A nanobody against an antibiotic biosynthesis monooxygenase

The starting design is a 116-residue nanobody that lays its framework face, CDR2 and CDR3 against a mostly helical patch of an antibiotic biosynthesis monooxygenase from the Terrabacteria group. All structures and binding outcomes here come from computation, and none has been measured.

Target sequence: MGFRRAPLNDLYTHGRWVVKEGAQEKLRAAWQEFAEWTSENVPGAIPGQARLLEDLDDPRVFYSFGPWESLEAIAAWRANPGFQERIGRIREVLDSVETHTLRTVVAR

Starting design: EVQLVESGGGQVETGGSLRLSCQASGSLSIINVMAWFRQRPGKEREFVATISIRRGYTTYGSSVKGRFTISRDNAKSTVYLQMNSLKPEDTAVYYCYAYYGGFGSWGQGTQVTVSS

Computed backbone of the complex, before any changes:
Amino acid sequence: MGFRRAPLNDLYTHGRWVVKEGAQEKLRAAWQEFAEWTSENVPGAIPGQARLLEDLDDPRVFYSFGPWESLEAIAAWRANPGFQERIGRIREVLDSVETHTLRTVVAR
Amino acid sequence: EVQLVESGGGQVETGGSLRLSCQASGSLSIINVMAWFRQRPGKEREFVATISIRRGYTTYGSSVKGRFTISRDNAKSTVYLQMNSLKPEDTAVYYCYAYYGGFGSWGQGTQVTVSS
């Protein structure tokens, strides 16, 4: 068991997070709690693989990626009251957020 | 904020069919995904079906796959749930849900009752 390589058609969620001036640490902390909650409470989240990345060209921009087992799991996650509560708090430190659901079409 | 209004619920005999509608305020173009959930008596709200708005990808919960079909009509800003071969176990309040740019909106729900 253990670690396996992603096959074609793996699913990811993605976010582009633009923080209010000076709110970088607040986003990092809130996103970390959100990712931990997701891993512990949401079926179909693939643990240990979620990332929040800072944009080295724009200090107010962050990107996130997280893999998922199914579209059903993503839909249930986004509809979960825990998701809505946490996203609501995160939005307080954002100027904007843009999210996507992605499928792998090329993998090496 | 997107507002959602469900309709089409009611009482139907086992083996019958119903079509639920969920009309969104404004254009569907700002919505990433619309979904149906249901809450059966004494149970937690559970996933039924989802449709990605731009591409039309659909997914179904295992208990309804093959019997229910989700679809959209962009011109009417409406998503449908066609429910065929209904069983008493499908008795529930059905809720429409829209996810759009990190926000979620729920409809008020519509009751479906399947009698023997």

Numbering runs sequentially along each chain, with no antibody scheme. In the binder's framework, F47 rests on target E72 and A75, F37 on target A76 and A79, and W106 on target A79. In CDR2, T59 meets target L71. CDR3 sets Y97 and Y99 around target R78 and reaches target Q84 and R91 through G102, F103 and G104. Each step makes one or more swaps in the binder and is compared with the reference, the best design so far.

Step 1 makes the swap Y57→L in CDR2, where the tyrosine only grazes target R103. Predicted affinity rises, and this design becomes the reference. The leucine settles against target L71, which binder T59 also touches. The likely gain is that a marginal contact gives way to a useful one between two aliphatic side chains.

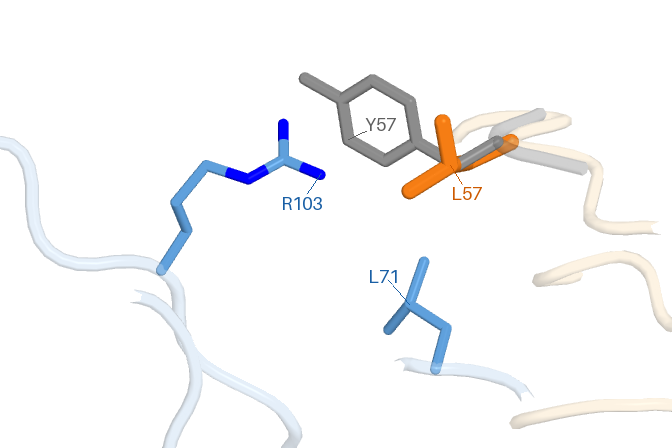
Y57→L near target L71 and R103, with the old side chain in gray, the new one in orange and target residues in blue. Throughout, dashed lines are the polar contacts of just the one model drawn; the text counts only contacts that most of the models share.

Step 2 tries Y99→N in CDR3. The tyrosine lies against target R78, F83 and T99 and hydrogen-bonds to that threonine. Computed binding goes down sharply, and the tyrosine stays. The variant has no reliable modelled placement, but a short, polar amide probably cannot replace the broad ring that covers target R78 and F83.

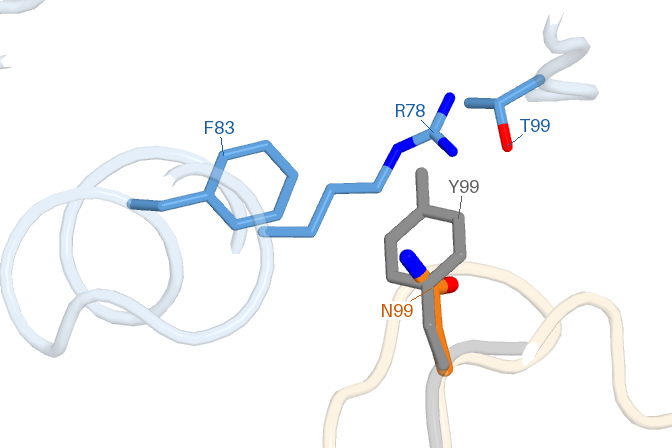
Y99→N, laid onto the earlier design's pose, with target R78, F83 and T99.

Step 3 combines T50→F/L57→Y/G102→E. In the reference, T50 touches target A75, L57 touches target L71, and the G102 backbone hydrogen-bonds to target R91. The variant is inferior by the score and is set aside. F50 still meets target A75, Y57 hydrogen-bonds to target R103, and E102 lies along target I87, R91 and T99, with a hydrogen bond to the last. Binder Y97 loses its packing against target R78. Undoing the leucine at 57 plausibly contributes, though the swaps cannot be judged separately.

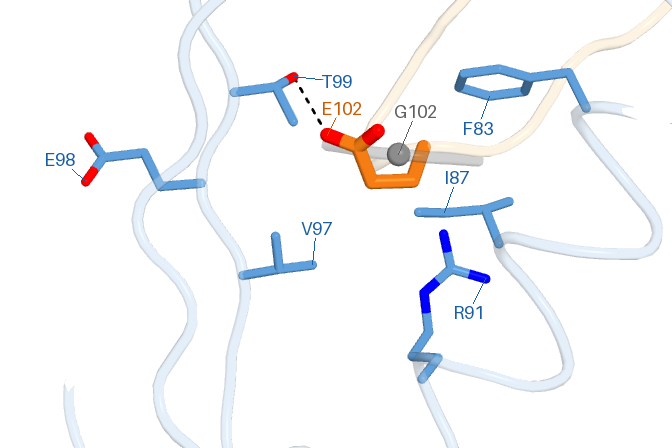
G102→E among target F83, I87, R91, V97, E98 and T99.

Step 4 changes only the CDR2 threonine that sits against target A75, with T50→N. The result is expected to be a weaker binder, so T50 remains. Asparagine makes just a glancing contact with the alanine, which suggests that threonine's methyl group suits this small nonpolar spot better than an amide does.

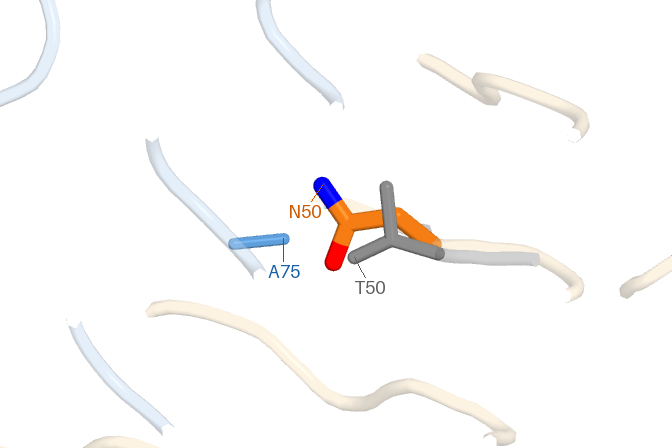
T50→N beside target A75.

Step 5 pairs L57→G/G101→P. The leucine rests on target L71, while the glycine lightly brushes target R91, V97 and T99. Predicted affinity falls steeply, and neither swap is kept. No dependable pose emerges. Glycine removes the side chain that meets target L71, and proline restricts the CDR3 backbone, so either could be responsible.

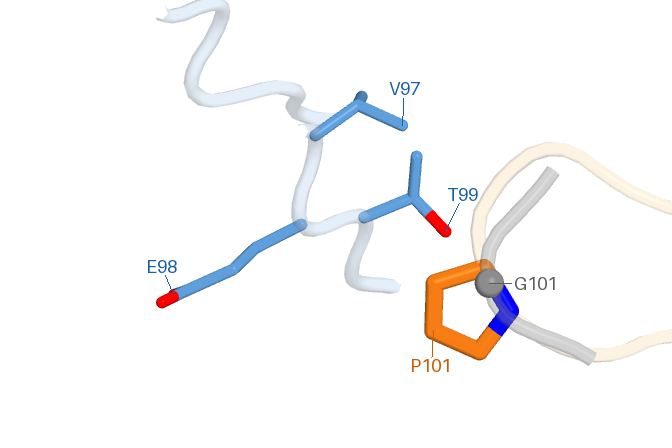
G101→P next to target V97, E98 and T99.

Step 6 replaces adjacent glycines with G101→P/G102→D. The first skims the target, and the second offers its backbone to target R91 for a hydrogen bond. This design is far inferior by the score, and the reference stands. It cannot be placed with confidence even though L57 is present. The proline shared with step 5 is a suspect, but an aspartate near the nonpolar target I87 and V97 may carry its own cost.

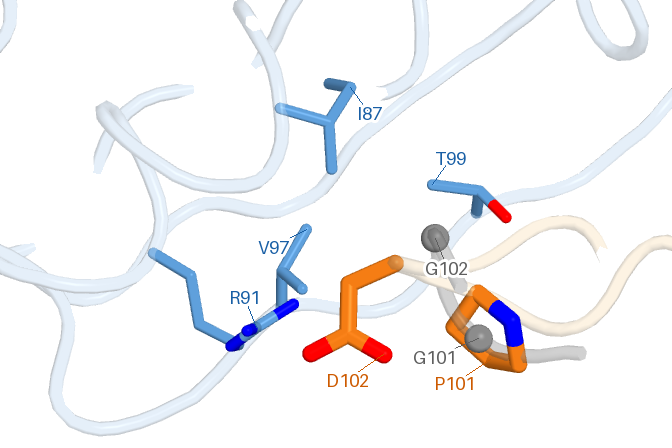
G101→P/G102→D with target I87, R91, V97 and T99.

Step 7 makes the swap F103→A, at a ring that leans on target R91. Computed binding goes down, and the phenylalanine is retained. Alanine has no lasting contact with the target. An aromatic face can lie along an arginine's long side chain and flat charged tip, and a methyl group is probably too short to do so.

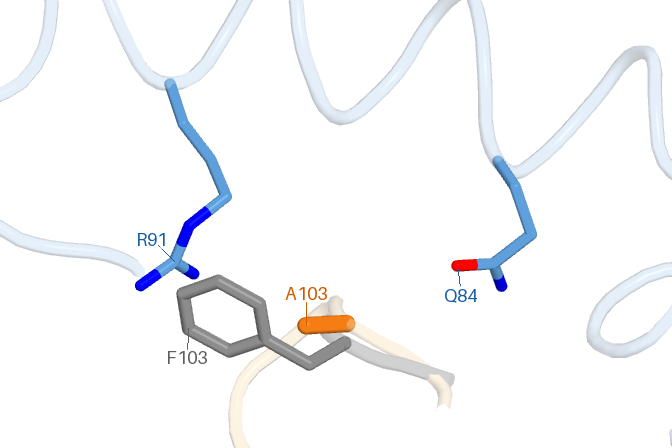
F103→A near target Q84 and R91.

Step 8 tests G101→L alone, at the glycine that passes close to target R91, V97 and T99. The variant is expected to be a much weaker binder and is dropped. L101 makes a backbone hydrogen bond to target R91, so its contacts do not explain the loss. Together with the proline variants, this suggests that the loop needs glycine's small size or backbone freedom here.

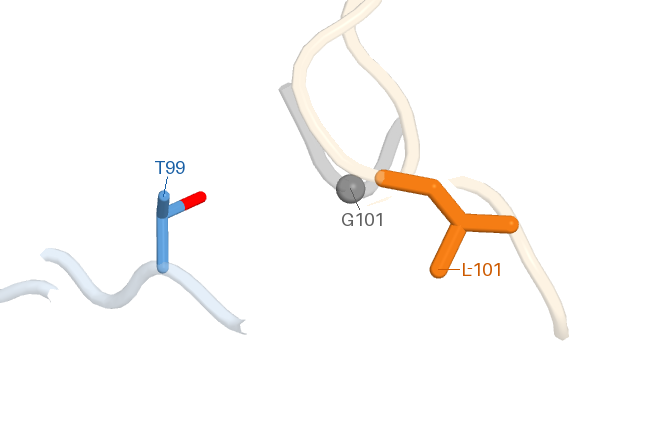
G101→L beside target T99.

Step 9 puts L57→K at the CDR2 contact with target L71. Predicted affinity falls a long way, and leucine stays. The modelled complex is too uncertain to give new contacts. Lysine would bring a charge to a nonpolar contact, and a positive one close to target R103, which may be why it fares worse than either leucine or tyrosine.

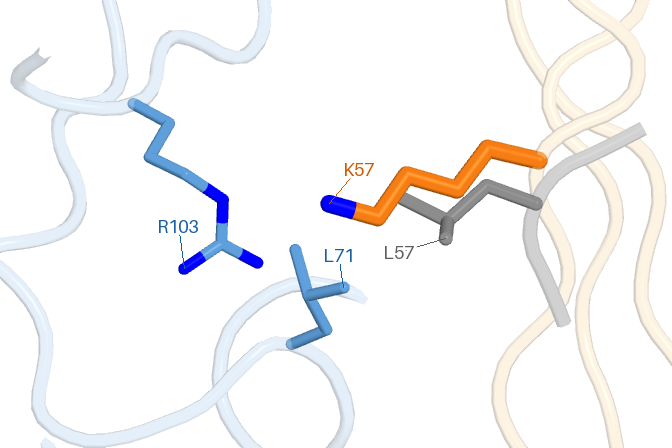
L57→K with target L71 and R103.

Step 10 enlarges two side chains with T59→I/F103→W. The threonine touches target L71, and the phenylalanine touches target R91. Computed binding goes down, leaving the reference unchanged. Both new residues keep those partners, but binder L57 no longer packs against target L71. Isoleucine may displace it, although a poor fit of the larger tryptophan cannot be excluded.

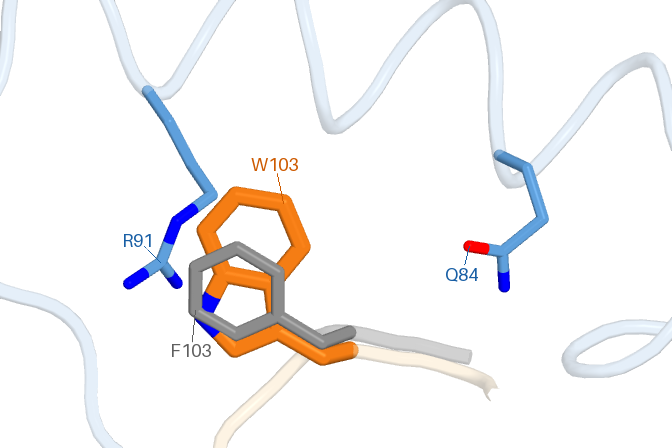
F103→W near target Q84 and R91.

Step 11 tries G104→Q, where the glycine backbone hydrogen-bonds to target Q84. The design is markedly inferior by the score and is not carried forward. With no trustworthy pose, the cause is uncertain. Glutamine's long side chain may be hard to accommodate where the loop runs so close to the target helix.

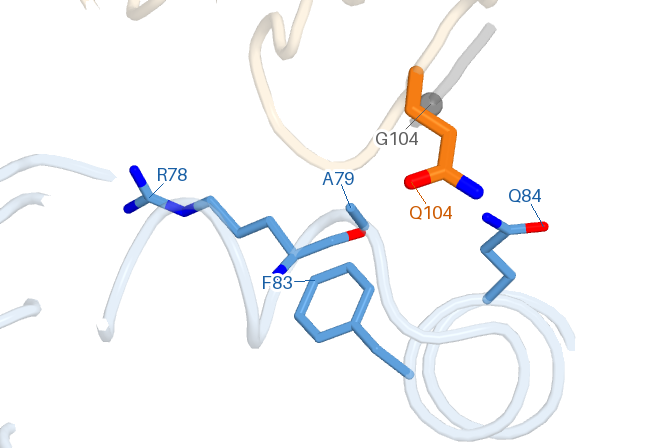
G104→Q with target R78, A79, F83 and Q84.

Step 12 brings together T50→S/Y97→L/F103→Y. T50 contacts target A75, and F103 contacts target R91. Y97 lies over target R78 and A79, hydrogen-bonding to the backbone of that arginine and to target Q84. Predicted affinity falls heavily, and all three swaps are discarded. The binder finds no convincing position on the target. Losing Y97 is the likeliest cause, since a leucine side chain cannot form hydrogen bonds, but this step does not isolate it.

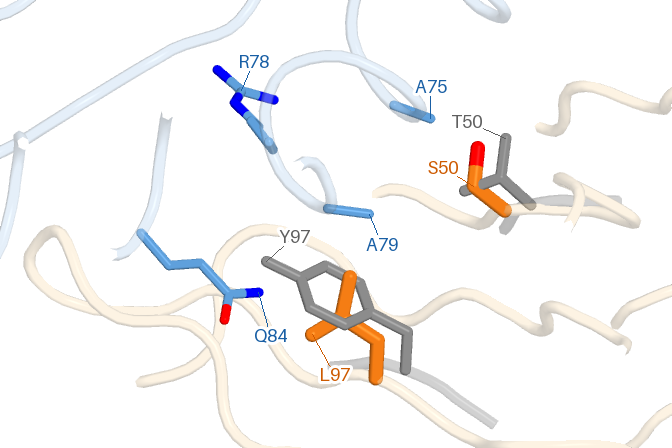
T50→S/Y97→L with target A75, R78, A79 and Q84.

Step 13 introduces S52→V/G102→L. The CDR2 serine has no stable target contact, and the glycine holds target R91 through its backbone. Computed binding goes up, and both swaps enter the reference. V52 joins binder L57 and T59 around target L71. L102 keeps the backbone hydrogen bond and reaches into a largely hydrophobic patch formed by target W17, F83, I87, V97 and T99. Both swaps probably bury more nonpolar surface, and their shares of the gain are unknown.

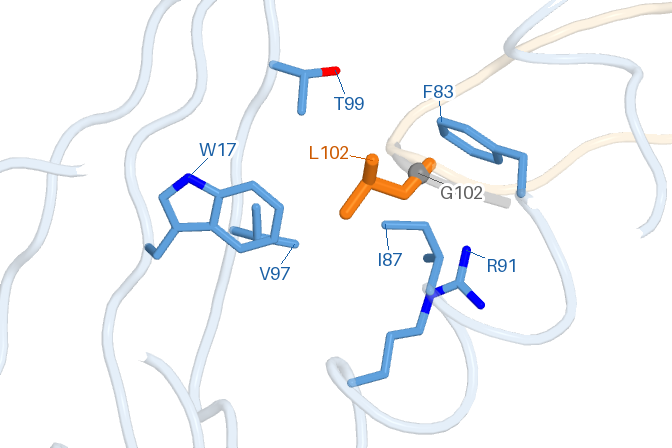
G102→L among target W17, F83, I87, R91, V97 and T99.

Step 14 applies Y97→G/Y99→L. In the new reference, Y97 covers target R78 and A79 and bonds to the arginine's backbone, while Y99 covers target R78 and F83 and bonds to target T99. The outcome is expected to be a far weaker binder, so both tyrosines stay. No reliable pose is available, but removing both rings presumably strips away much of the packing around target R78.

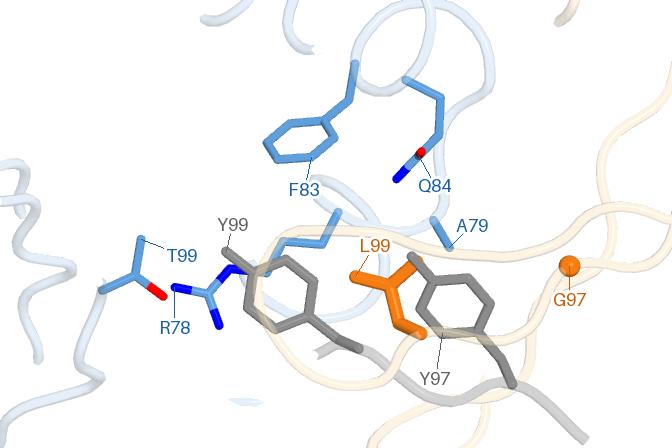
Y97→G/Y99→L with target R78, A79, F83, Q84 and T99.

Step 15 makes the swaps L102→G/F103→K. The leucine occupies the hydrophobic patch around target W17 and I87, and the phenylalanine rests on target R91. Computed binding goes down greatly, and the reference holds. G102 only skirts the patch, and K103 makes faint contact with target Q84 and R91. Lost packing at both positions is the probable reason, perhaps compounded by a positive lysine facing an arginine.

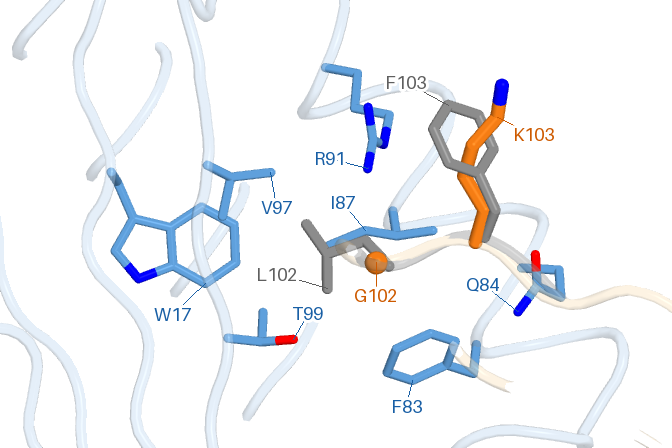
L102→G/F103→K with target W17, F83, Q84, I87, R91, V97 and T99.

Step 16 combines R54→G/Y99→F/G104→D. R54 has no persistent target contact, Y99 lies on target R78 and F83 with a hydrogen bond to target T99, and G104 now only brushes target Q84. Predicted affinity rises, and the variant becomes the reference. G54 likewise makes no lasting contact, F99 keeps the ring packing without the hydrogen bond, and D104 sits against target Q84. Elsewhere, binder N32 gains a hydrogen bond to the backbone of target T99, binder F37 picks up target A75, and binder R55 is no longer close to the like charge of target R103.

No single swap can take the credit. Still, the ring at binder position 99 appears to matter more than its hydroxyl, and a less positive binder may suit this arginine-rich surface. Position 104 evidently can carry a side chain, although the contacts do not show why aspartate is accepted here when glutamine alone is not.

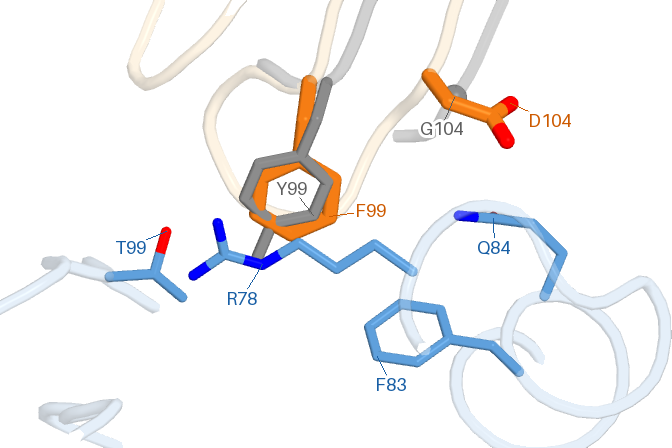
Y99→F/G104→D with target R78, F83, Q84 and T99.

The design from step 16 is the best overall. It carries S52→V/R54→G/Y57→L/Y99→F/G102→L/G104→D, is far superior to the start by the score, and has a confidently predicted interface.

Final design: EVQLVESGGGQVETGGSLRLSCQASGSLSIINVMAWFRQRPGKEREFVATIVIGRGLTTYGSSVKGRFTISRDNAKSTVYLQMNSLKPEDTAVYYCYAFYGLFDSWGQGTQVTVSS

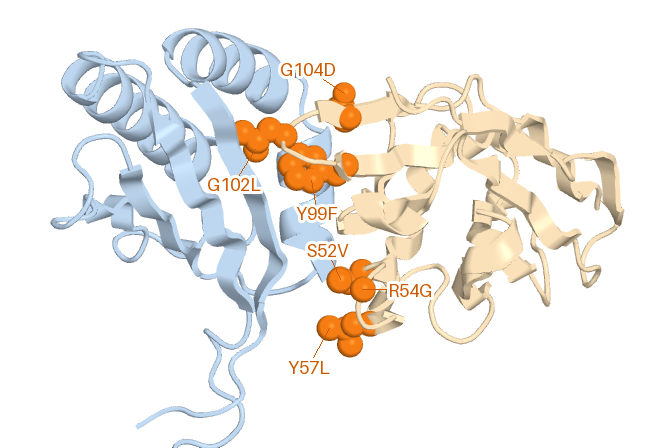
The whole final complex, with the target in pale blue, the binder in pale orange and the side chains that differ from the start as orange spheres.

The predictions favor a binder that covers this target's helical face with aromatic rings and adds aliphatic packing on either side. Binder Y97 and an aromatic residue at 99 flank target R78, with the tyrosine bonding to its backbone, while framework F37, F47 and W106 cover target E72, A75 and A79. On one side, binder V52, L57 and T59 surround target L71, and leucine at 57 is the only gain shown by a lone swap. On the other, binder L102 packs against target W17, I87, V97 and T99, its backbone now bonding to target Q84, and binder F103 lies on target R91. Binder N32 and D104 supply polar contacts.

The predictions also favor keeping threonine at binder position 50 and glycine at 101. Lone swaps argue against asparagine at 50 or 99, lysine at 57, leucine at 101, alanine at 103 and glutamine at 104. Combined swaps warn, less directly, against removing the ring at 97 and against proline at 101, an acidic residue at 102 or a positive charge at 103.